Nanobody substitutions at an acidic site on dihydroneopterin aldolase

A lone proline sat among aspartates at the site studied here, a patch of loops, strand ends and a helix end on dihydroneopterin aldolase from a Pelagibacteraceae bacterium. A nanobody directed at it was altered in steps, each made on the best design so far. All structures and binding changes were computed by prediction, and none was measured in the laboratory.

Target sequence: MKFFIEIEELKVDTIIGVFEEERLKPQTILISIKCQLDIDHNQDLDNIENVTSYSDIKNEIIKFVSASQYKTLEKLITDLKKQLDDKFPIQIEKLEINKIEIAKKYNAKKVSVSI

Starting nanobody, numbered sequentially along the chain: QVQLQESGGGLVQAGGSLRLSCAASGHTSGVHITGWFRQAPGKEREFVGAIKRINGRTSYADSVKDRFTISRDNAKNTVYLEMNNLKPEDTAVYYCAATKIPRLSGLTEGDFAYWGQGTQVTVSS

The two are predicted to dock like this:
């Protein structure tokens, strides 16, 4: 039996982008992740010490991204994936970062980078 | 519990290649990371590299980076250490080790609960 965690459109404020106004103050971006859990089926799954919590993954995303000042989404998503892969017993199936303000400027539904 | 068996060691000339295998058996559920360590005569055992089972993420000691590759075959419960461009200083007993700790970074020798018996690698000049 395979278990997945899915977090859709987690709001995080961060400095992201190359333009001067983007360097001066944070903007809100949306982060979506789907990942498979590595579950020890010989353990009591009702014991939270035996299961990777979606709260732990959420908190790590917020901590890493909010402290960052990347210029490109490509570098941000690359480093975020590495951080999550290194820390948690997960296999990431989808990771997406959506840049809300540039989508509005372009009159587009979404502008994003995904892996 | 978890039993680890190394194989593939031997004598090889400098510049040559070897591939070591680490076969795991027993209760392998919950083992997240397999690491490789080595111990040369008169020296302390040192970290070579490690791989996370579920996502294949790897970490390497600087001394072997770009020459050694760790891979896994989860269907066979086996981890491999491919050693290329071998040097006499790579001569050591190589150990595989396993841990239930899920983080790849910051691991020390003491974090690994399960150890193989070791396999000798000798690199001649």
């Amino acid at each position: 039996m395979k278990f997945f965690i899915e977090i859709e459109e987690l709001k995080v404020d961060t400095i992201i982008g190359v333009f001067e106004e983007e360097r001066l103050k944070p903007q809100t971006i949306l982060i979506s992740i789907k990942c498979q859990l590595d579950i020890d089926h010989n353990q009591d799954l009702d014991n939270i010490e035996n299961v990777t919590s979606y709260s732990d993954i959420k908190n790590e995303i917020i901590k890493f991204v909010s402290a960052s000042q990347y210029k490109t989404l490509e570098k941000l998503i690359t480093d975020l994936k590495k951080q999550l892969d290194d820390k948690f017993p997960i296999q990431i199936e989808k990771l997406e970062i959506n840049k809300i303000e540039i989508a509005k400027k372009y009159n587009a539904k979404k502008v994003s980078v995904s892996i | 519990q978890v039993q680890l068996q190394e194989s593939g060691g031997g004598l090889v000339q400098a510049g040559g290649s070897l591939r070591l295998s680490c076969a795991a058996s027993g209760h392998t559920s919950g083992v997240h990371i397999t690491g490789w360590f080595r111990q040369a005569p008169g020296k302390e055992r040192e970290f070579v590299g490690a791989i996370k089972r579920i996502n294949g993420r790897t970490s390497y000691a600087d001394s072997v980076k770009d020459r050694f590759t760790i891979s896994r075959d989860n269907a066979k419960n086996t981890v491999y250490l491919e050693m290329n461009n071998l040097k006499p200083e790579d001569t050591a007993v190589y150990y595989c080790a396993a841990t239930k700790i899920p983080r790849l970074s910051g691991l020390t020798e003491g974090d690994f609960a399960y150890w193989g018996q070791g396999t000798q690698v000798t690199v001649s000049s």

In the starting model, the nanobody's CDR1 loop hydrogen-bonded to the target's Asp40 through Ser29 and to its Asp38 through His32. From CDR2, Arg53 formed a salt bridge with the same Asp38, while Lys52 and Asn55 bonded to target backbone around Asp85. The target's proline, Pro89, lay against nanobody His32, Ile54 and Pro102, the last from CDR3.

The first step put arginine in place of His32 and phenylalanine in place of Leu104, and predicted affinity was about unchanged. Arg32 gained a salt bridge with the target's Asp38, while Phe104 kept a backbone hydrogen bond to the target's Asp86 but no longer packed against it. Nanobody Ile54 also left Pro89. Gains and losses may have cancelled, and neither substitution was kept.

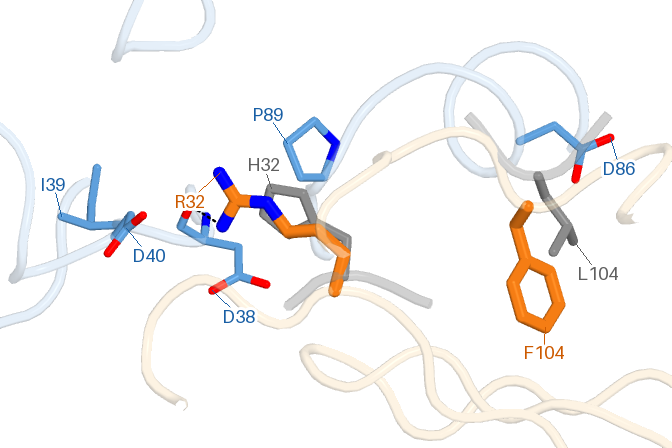
Arginine at 32 and phenylalanine at 104 near target Asp38, Asp86 and Pro89, with old side chains gray, new ones orange and target residues blue. Only one of the repeated predictions is pictured each time, with dashes for its possible hydrogen bonds; some don't hold up in repeat predictions, and the text doesn't count them.

With alanine in place of Gly30 and serine in place of Asn55, the nanobody was predicted to bind far worse. No reliable complex emerged. Gly30 had only grazed the target, whereas Asn55 had bonded to the backbone of target Asp85 and Ile90. Serine may be too short to span those groups, although alanine could also have disturbed CDR1.

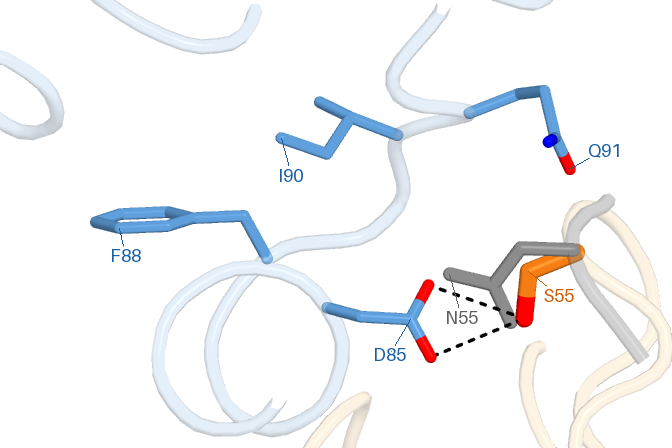
Serine in place of Asn55, with target Asp85, Ile90 and Gln91.

Aspartate in place of His32, together with lysine in place of Arg103, sharply decreased predicted affinity. The model could not place this variant with confidence. Arg103 had made little contact, but His32 had bonded to the target's Asp38, so repulsion between two carboxylates was the more plausible cause.

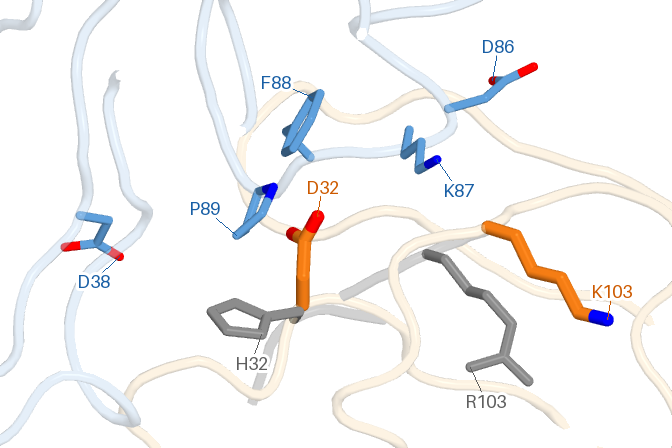
Aspartate at 32 and lysine at 103, with target Asp38, Lys87 and Pro89.

The next step put asparagine in place of His27 and aspartate in place of Arg103, and predicted affinity increased. Both old residues had been marginal contacts. Asn27 now hydrogen-bonded to the target's Asn42, and Asp103 packed against its Lys87, a neighbour that should suit a negative charge better than a positive one. Nanobody Ser29 also gained a bond to the backbone of target His41, and nanobody Lys100 a salt bridge with target Asp40. The two substitutions could not be credited separately, and both entered the best design so far.

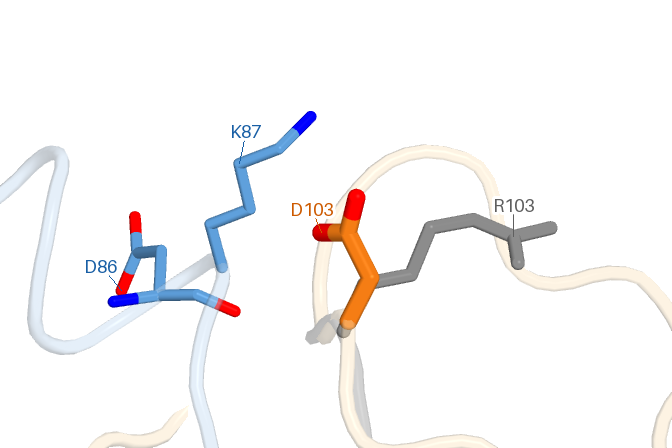
Aspartate in place of Arg103, beside target Asp86 and Lys87.

Alanine in place of Ser29 and histidine in place of Asn55 were predicted to weaken binding greatly. The binding pose became uncertain. Alanine lacks the hydroxyl with which Ser29 could bond to the target's Asp40 and His41, and a histidine ring may not reproduce the backbone bonds of the Asn55 amide. Either loss could have been responsible.

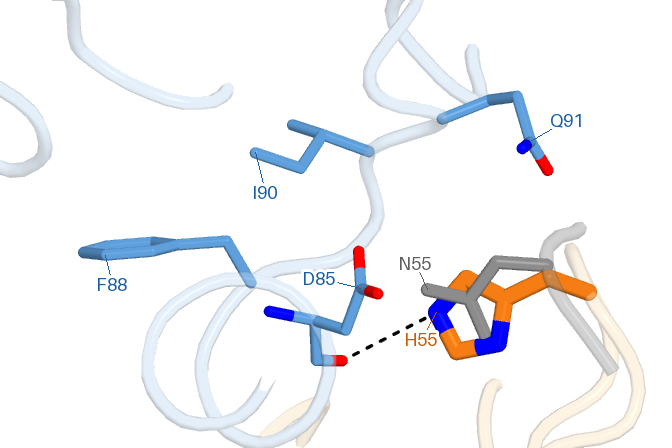
Histidine in place of Asn55, with target Asp85, Ile90 and Gln91.

A variant with lysine in place of Arg53 and phenylalanine in place of Leu104 scored far below the best design so far. It had no dependable pose. Lysine preserved the charge but not the flat, branched group with which arginine can grip the target's Asp38. Phenylalanine had been tolerated earlier, which cast suspicion on lysine, though the surrounding sequence had since changed.

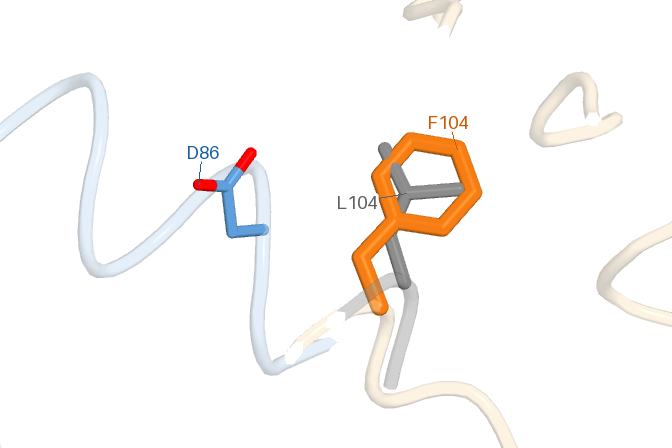
Phenylalanine in place of Leu104, beside target Asp86.

Arginine in place of Ser105, made alone, was predicted to strengthen binding. Serine had scarcely reached the target's Asp86, while the longer arginine packed against both Asp86 and Lys87. The added contact apparently outweighed the cost of a positive charge near that lysine. Arg105 was carried forward.

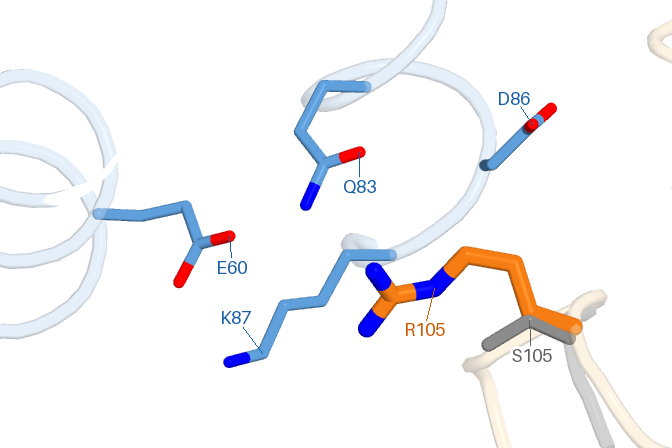
Arginine in place of Ser105, with target Glu60, Gln83, Asp86 and Lys87.

Predicted affinity was much lower with aspartate in place of His32 and leucine in place of Ile54. Asp32 lost the hydrogen bond to the target's Asp38 and only brushed Pro89. Leu54, branched one carbon farther from the backbone than isoleucine, lost Pro89 too. Both variants carrying Asp32 had now fared badly, consistent with charge repulsion, but leucine may have contributed here.

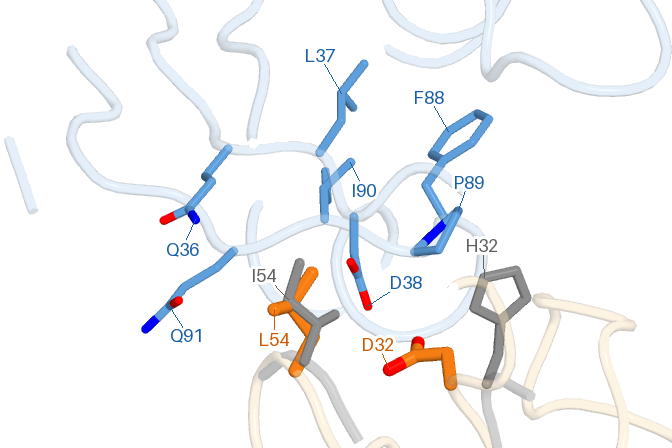
Leucine at 54 and aspartate at 32, around target Asp38, Pro89, Ile90 and Gln91.

With histidine in place of Arg57, the design was predicted to bind worse. The substitution removed a like-charge approach to the target's Lys82 but reduced the salt bridge with Asp86 to a hydrogen bond. Farther away, nanobody Asn27 and Ser29 lost their bonds to target Asn42 and His41, suggesting that the whole nanobody had shifted a little.

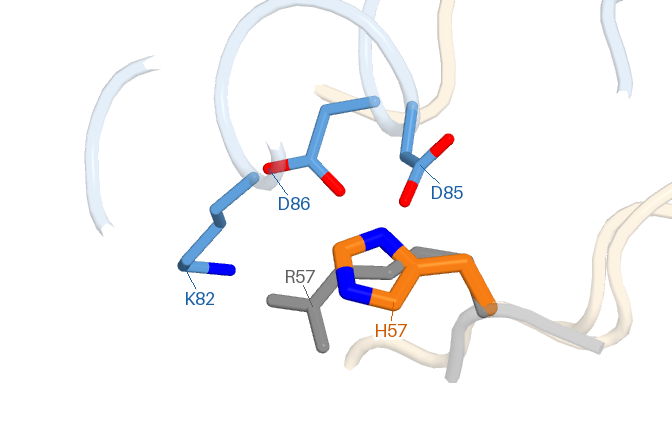
Histidine in place of Arg57, with target Lys82, Asp85 and Asp86.

Leucine in place of Arg53 and histidine in place of Leu104 brought a large decrease in predicted affinity. No trustworthy arrangement of the two proteins was found. Leucine could not form the salt bridge with the target's Asp38, and histidine set a polar ring where an aliphatic chain had rested on its Asp86. Their effects could not be separated.

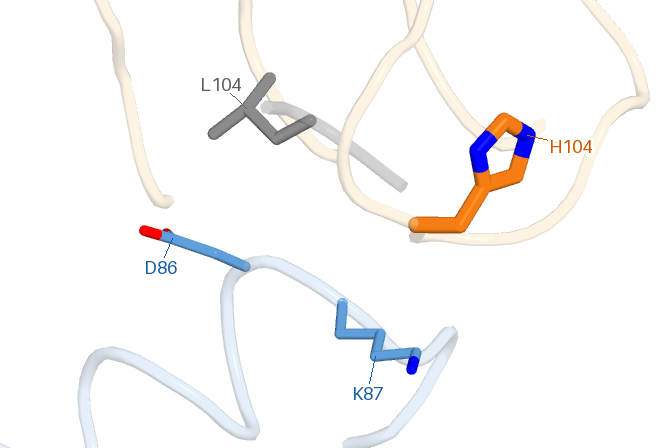
Histidine in place of Leu104 near target Asp86 and Lys87, with the variant laid onto the earlier design's pose.

Next came arginine in place of Gly30, which scored below the best design so far. Arg30 formed a salt bridge with the target's Asp40 and packed on its Gln43. However, nanobody Lys100 lost its own bridge to Asp40, and the bonds from Asn27 and Ser29 to target Asn42 and His41 disappeared. One attractive new contact had apparently displaced several existing ones.

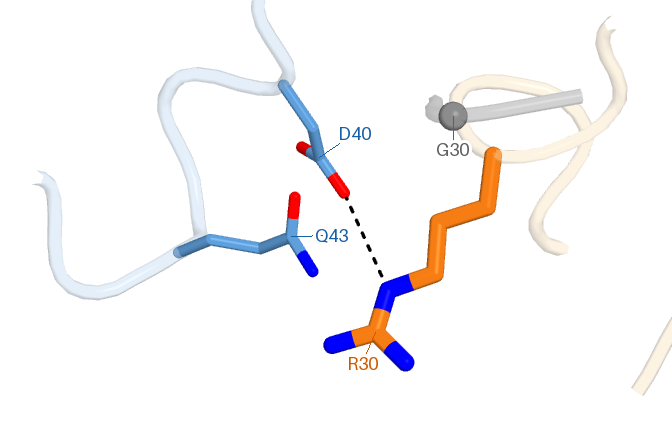
Arginine in place of Gly30, with target Asp40 and Gln43.

Isoleucine in place of Pro102 lowered predicted affinity. Both residues packed against the target's Pro89, so the contacts did not explain the difference. Proline's ring restricts the backbone and may have helped hold CDR3 in shape.

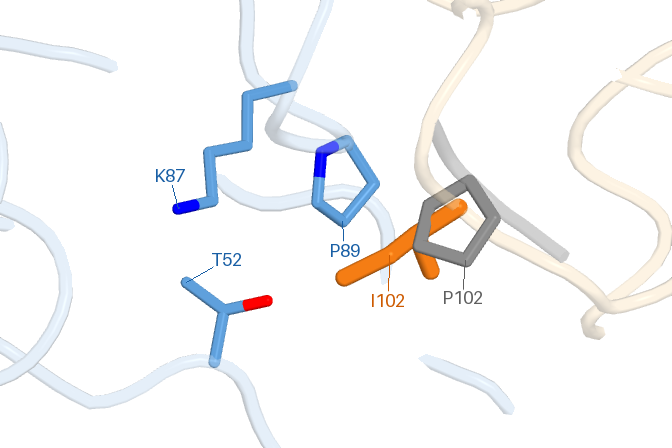
Isoleucine in place of Pro102, with target Thr52, Lys87 and Pro89.

The nanobody was also predicted to bind worse with leucine in place of Gly30. Leucine merely skimmed the target's Gln43, yet the interactions of nanobody Asn27, Ser29 and Lys100 were lost just as with arginine. Since charged and nonpolar side chains had the same effect, the position probably needed glycine's small size or backbone freedom.

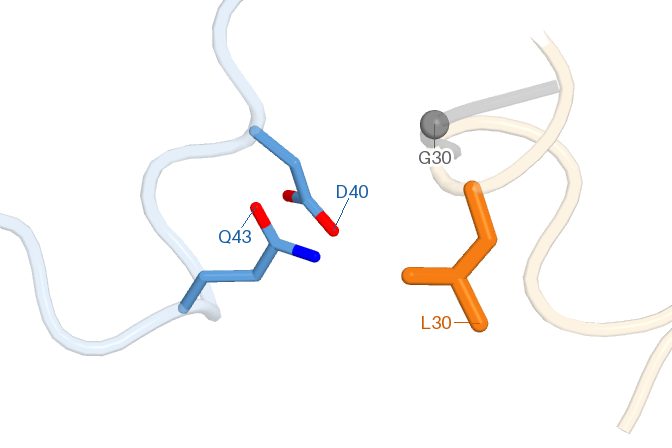
Leucine in place of Gly30, with target Asp40 and Gln43.

When leucine was put in place of Pro102 and glycine in place of Asp103, predicted affinity fell steeply. The model gave no convincing complex. The original pair had packed against the target's Pro89 and Lys87. Removing a rigid proline and adding a flexible glycine beside it may have loosened CDR3, as well as deleting the side chain that met the lysine.

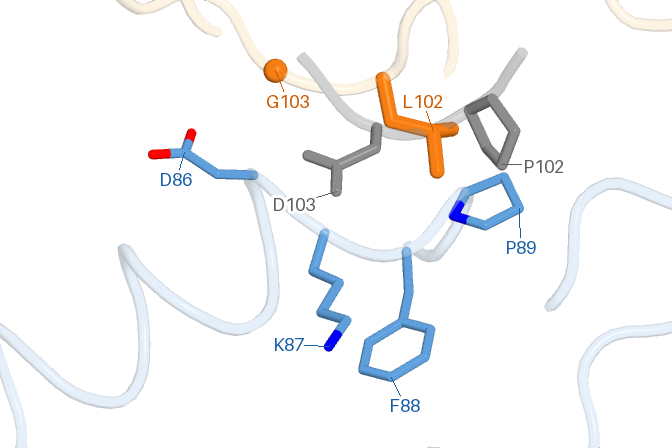
Leucine at 102 and glycine at 103, with target Asp86, Lys87 and Pro89.

Methionine in place of Ile54 was predicted to weaken binding. It retained contacts with the target's Asp38, Ile90 and Gln91 and reached Gln36, but, like leucine, it missed Pro89. The compact branch of isoleucine seemed to fit this spot better than a longer, flexible chain.

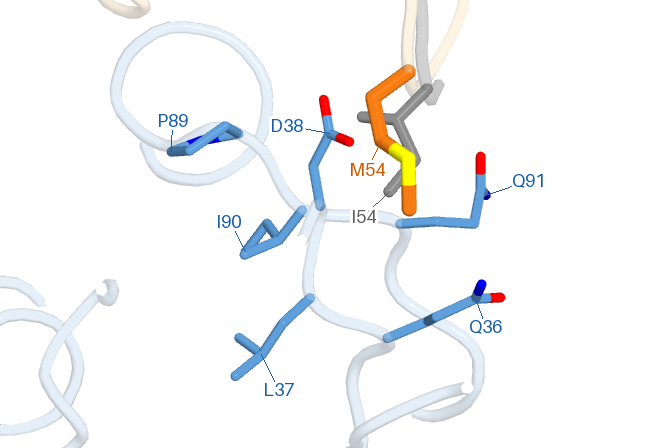
Methionine in place of Ile54, with target Gln36, Asp38, Pro89, Ile90 and Gln91.

With serine in place of Arg57 and isoleucine in place of Leu104, predicted affinity was higher. Ser57 avoided the like charge of the target's Lys82, packed on Asp85 and hydrogen-bonded to Asp86. Histidine had made the same contacts and scored lower, so charge relief alone was not an explanation, but with serine the CDR1 bonds survived. Ile104 contacted target Asp86 just as leucine had. The gain could have come from either substitution, and both joined the best design so far.

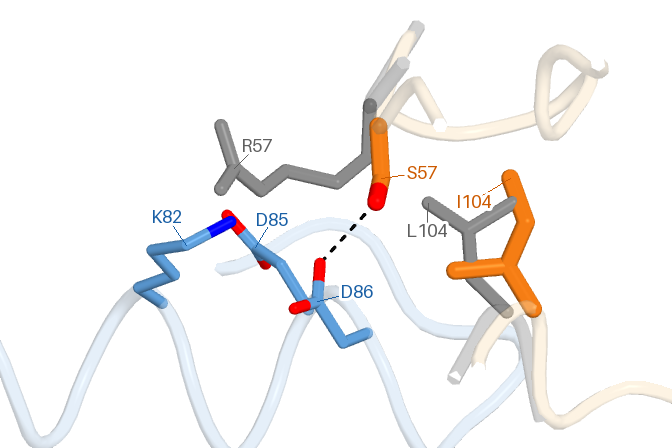
Serine at 57 and isoleucine at 104, with target Lys82, Asp85 and Asp86.

Methionine in place of both Gly30 and Ile54 scored far below that design. Met30 hardly met the target's Asp40, and nanobody Asn27 and Ser29 again lost their bonds to target Asn42 and His41. Met54 spread toward the target's Gln36 and Leu37 and away from Pro89. Two defects seen separately before appeared to have compounded.

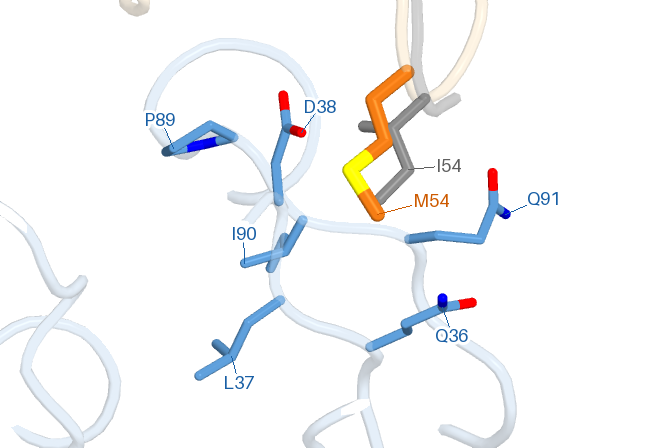
Methionine in place of Ile54, with target Gln36, Leu37, Asp38 and Pro89.

Tyrosine in place of Ile104 greatly decreased predicted affinity. The variant could not be positioned with any certainty. Isoleucine had packed on the target's Asp86 while their backbones hydrogen-bonded, and a large, hydroxyl-bearing ring may have prevented that close approach. Bulk alone was an incomplete explanation, since phenylalanine had once been accommodated alongside Arg32.

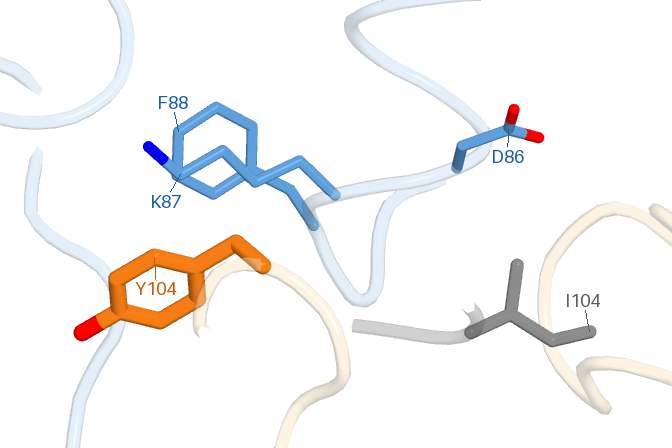
Tyrosine in place of Ile104 near target Asp86, Lys87 and Phe88, with the variant laid onto the earlier design's pose.

The best design overall carried Asn27, Ser57, Asp103, Ile104 and Arg105. It had a confidently modelled interface and was predicted to bind far better than the starting nanobody.

Final sequence: QVQLQESGGGLVQAGGSLRLSCAASGNTSGVHITGWFRQAPGKEREFVGAIKRINGSTSYADSVKDRFTISRDNAKNTVYLEMNNLKPEDTAVYYCAATKIPDIRGLTEGDFAYWGQGTQVTVSS

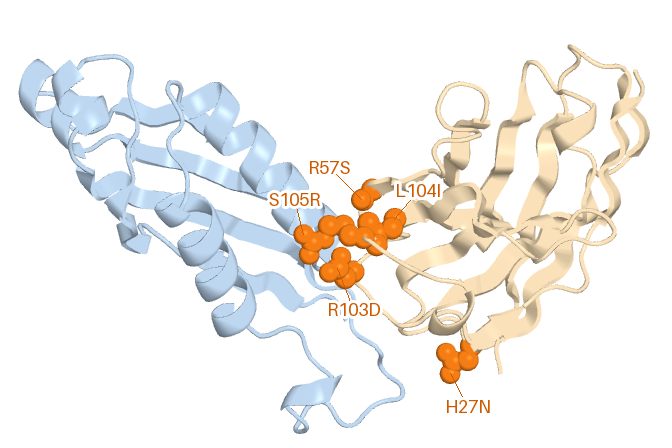
The final complex, with the target pale blue, the nanobody pale orange and side chains that differ from the start as orange spheres.

The predictions favored a binder that met the target's Asp38 with a hydrogen-bonding histidine at 32 and an arginine at 53, and covered its Pro89 with that histidine, isoleucine at 54 and proline at 102. Lys52 and Asn55 of the nanobody bonded to exposed target backbone between Asp85 and Ile90, though Lys52 was never varied. Along the target loop from Asp40 to Asn42, the preferred arrangement used the binder's polar Asn27 and Ser29, its positive Lys100, and glycine at 30. Around target Asp85 to Lys87, it combined a small polar residue at binder position 57, aspartate at 103, an aliphatic residue at 104 and a long arginine at 105.

The predictions disfavored larger residues at binder position 30, a negative charge at 32, longer or differently branched chains at 54, and polar rings at 104. Replacements of Ser29, Arg53 and Asn55 also fared badly, although always alongside another substitution. New salt bridges to the target's aspartates did not by themselves raise predicted affinity, and the favored designs added contacts while preserving the hydrogen bonds at both ends of the site.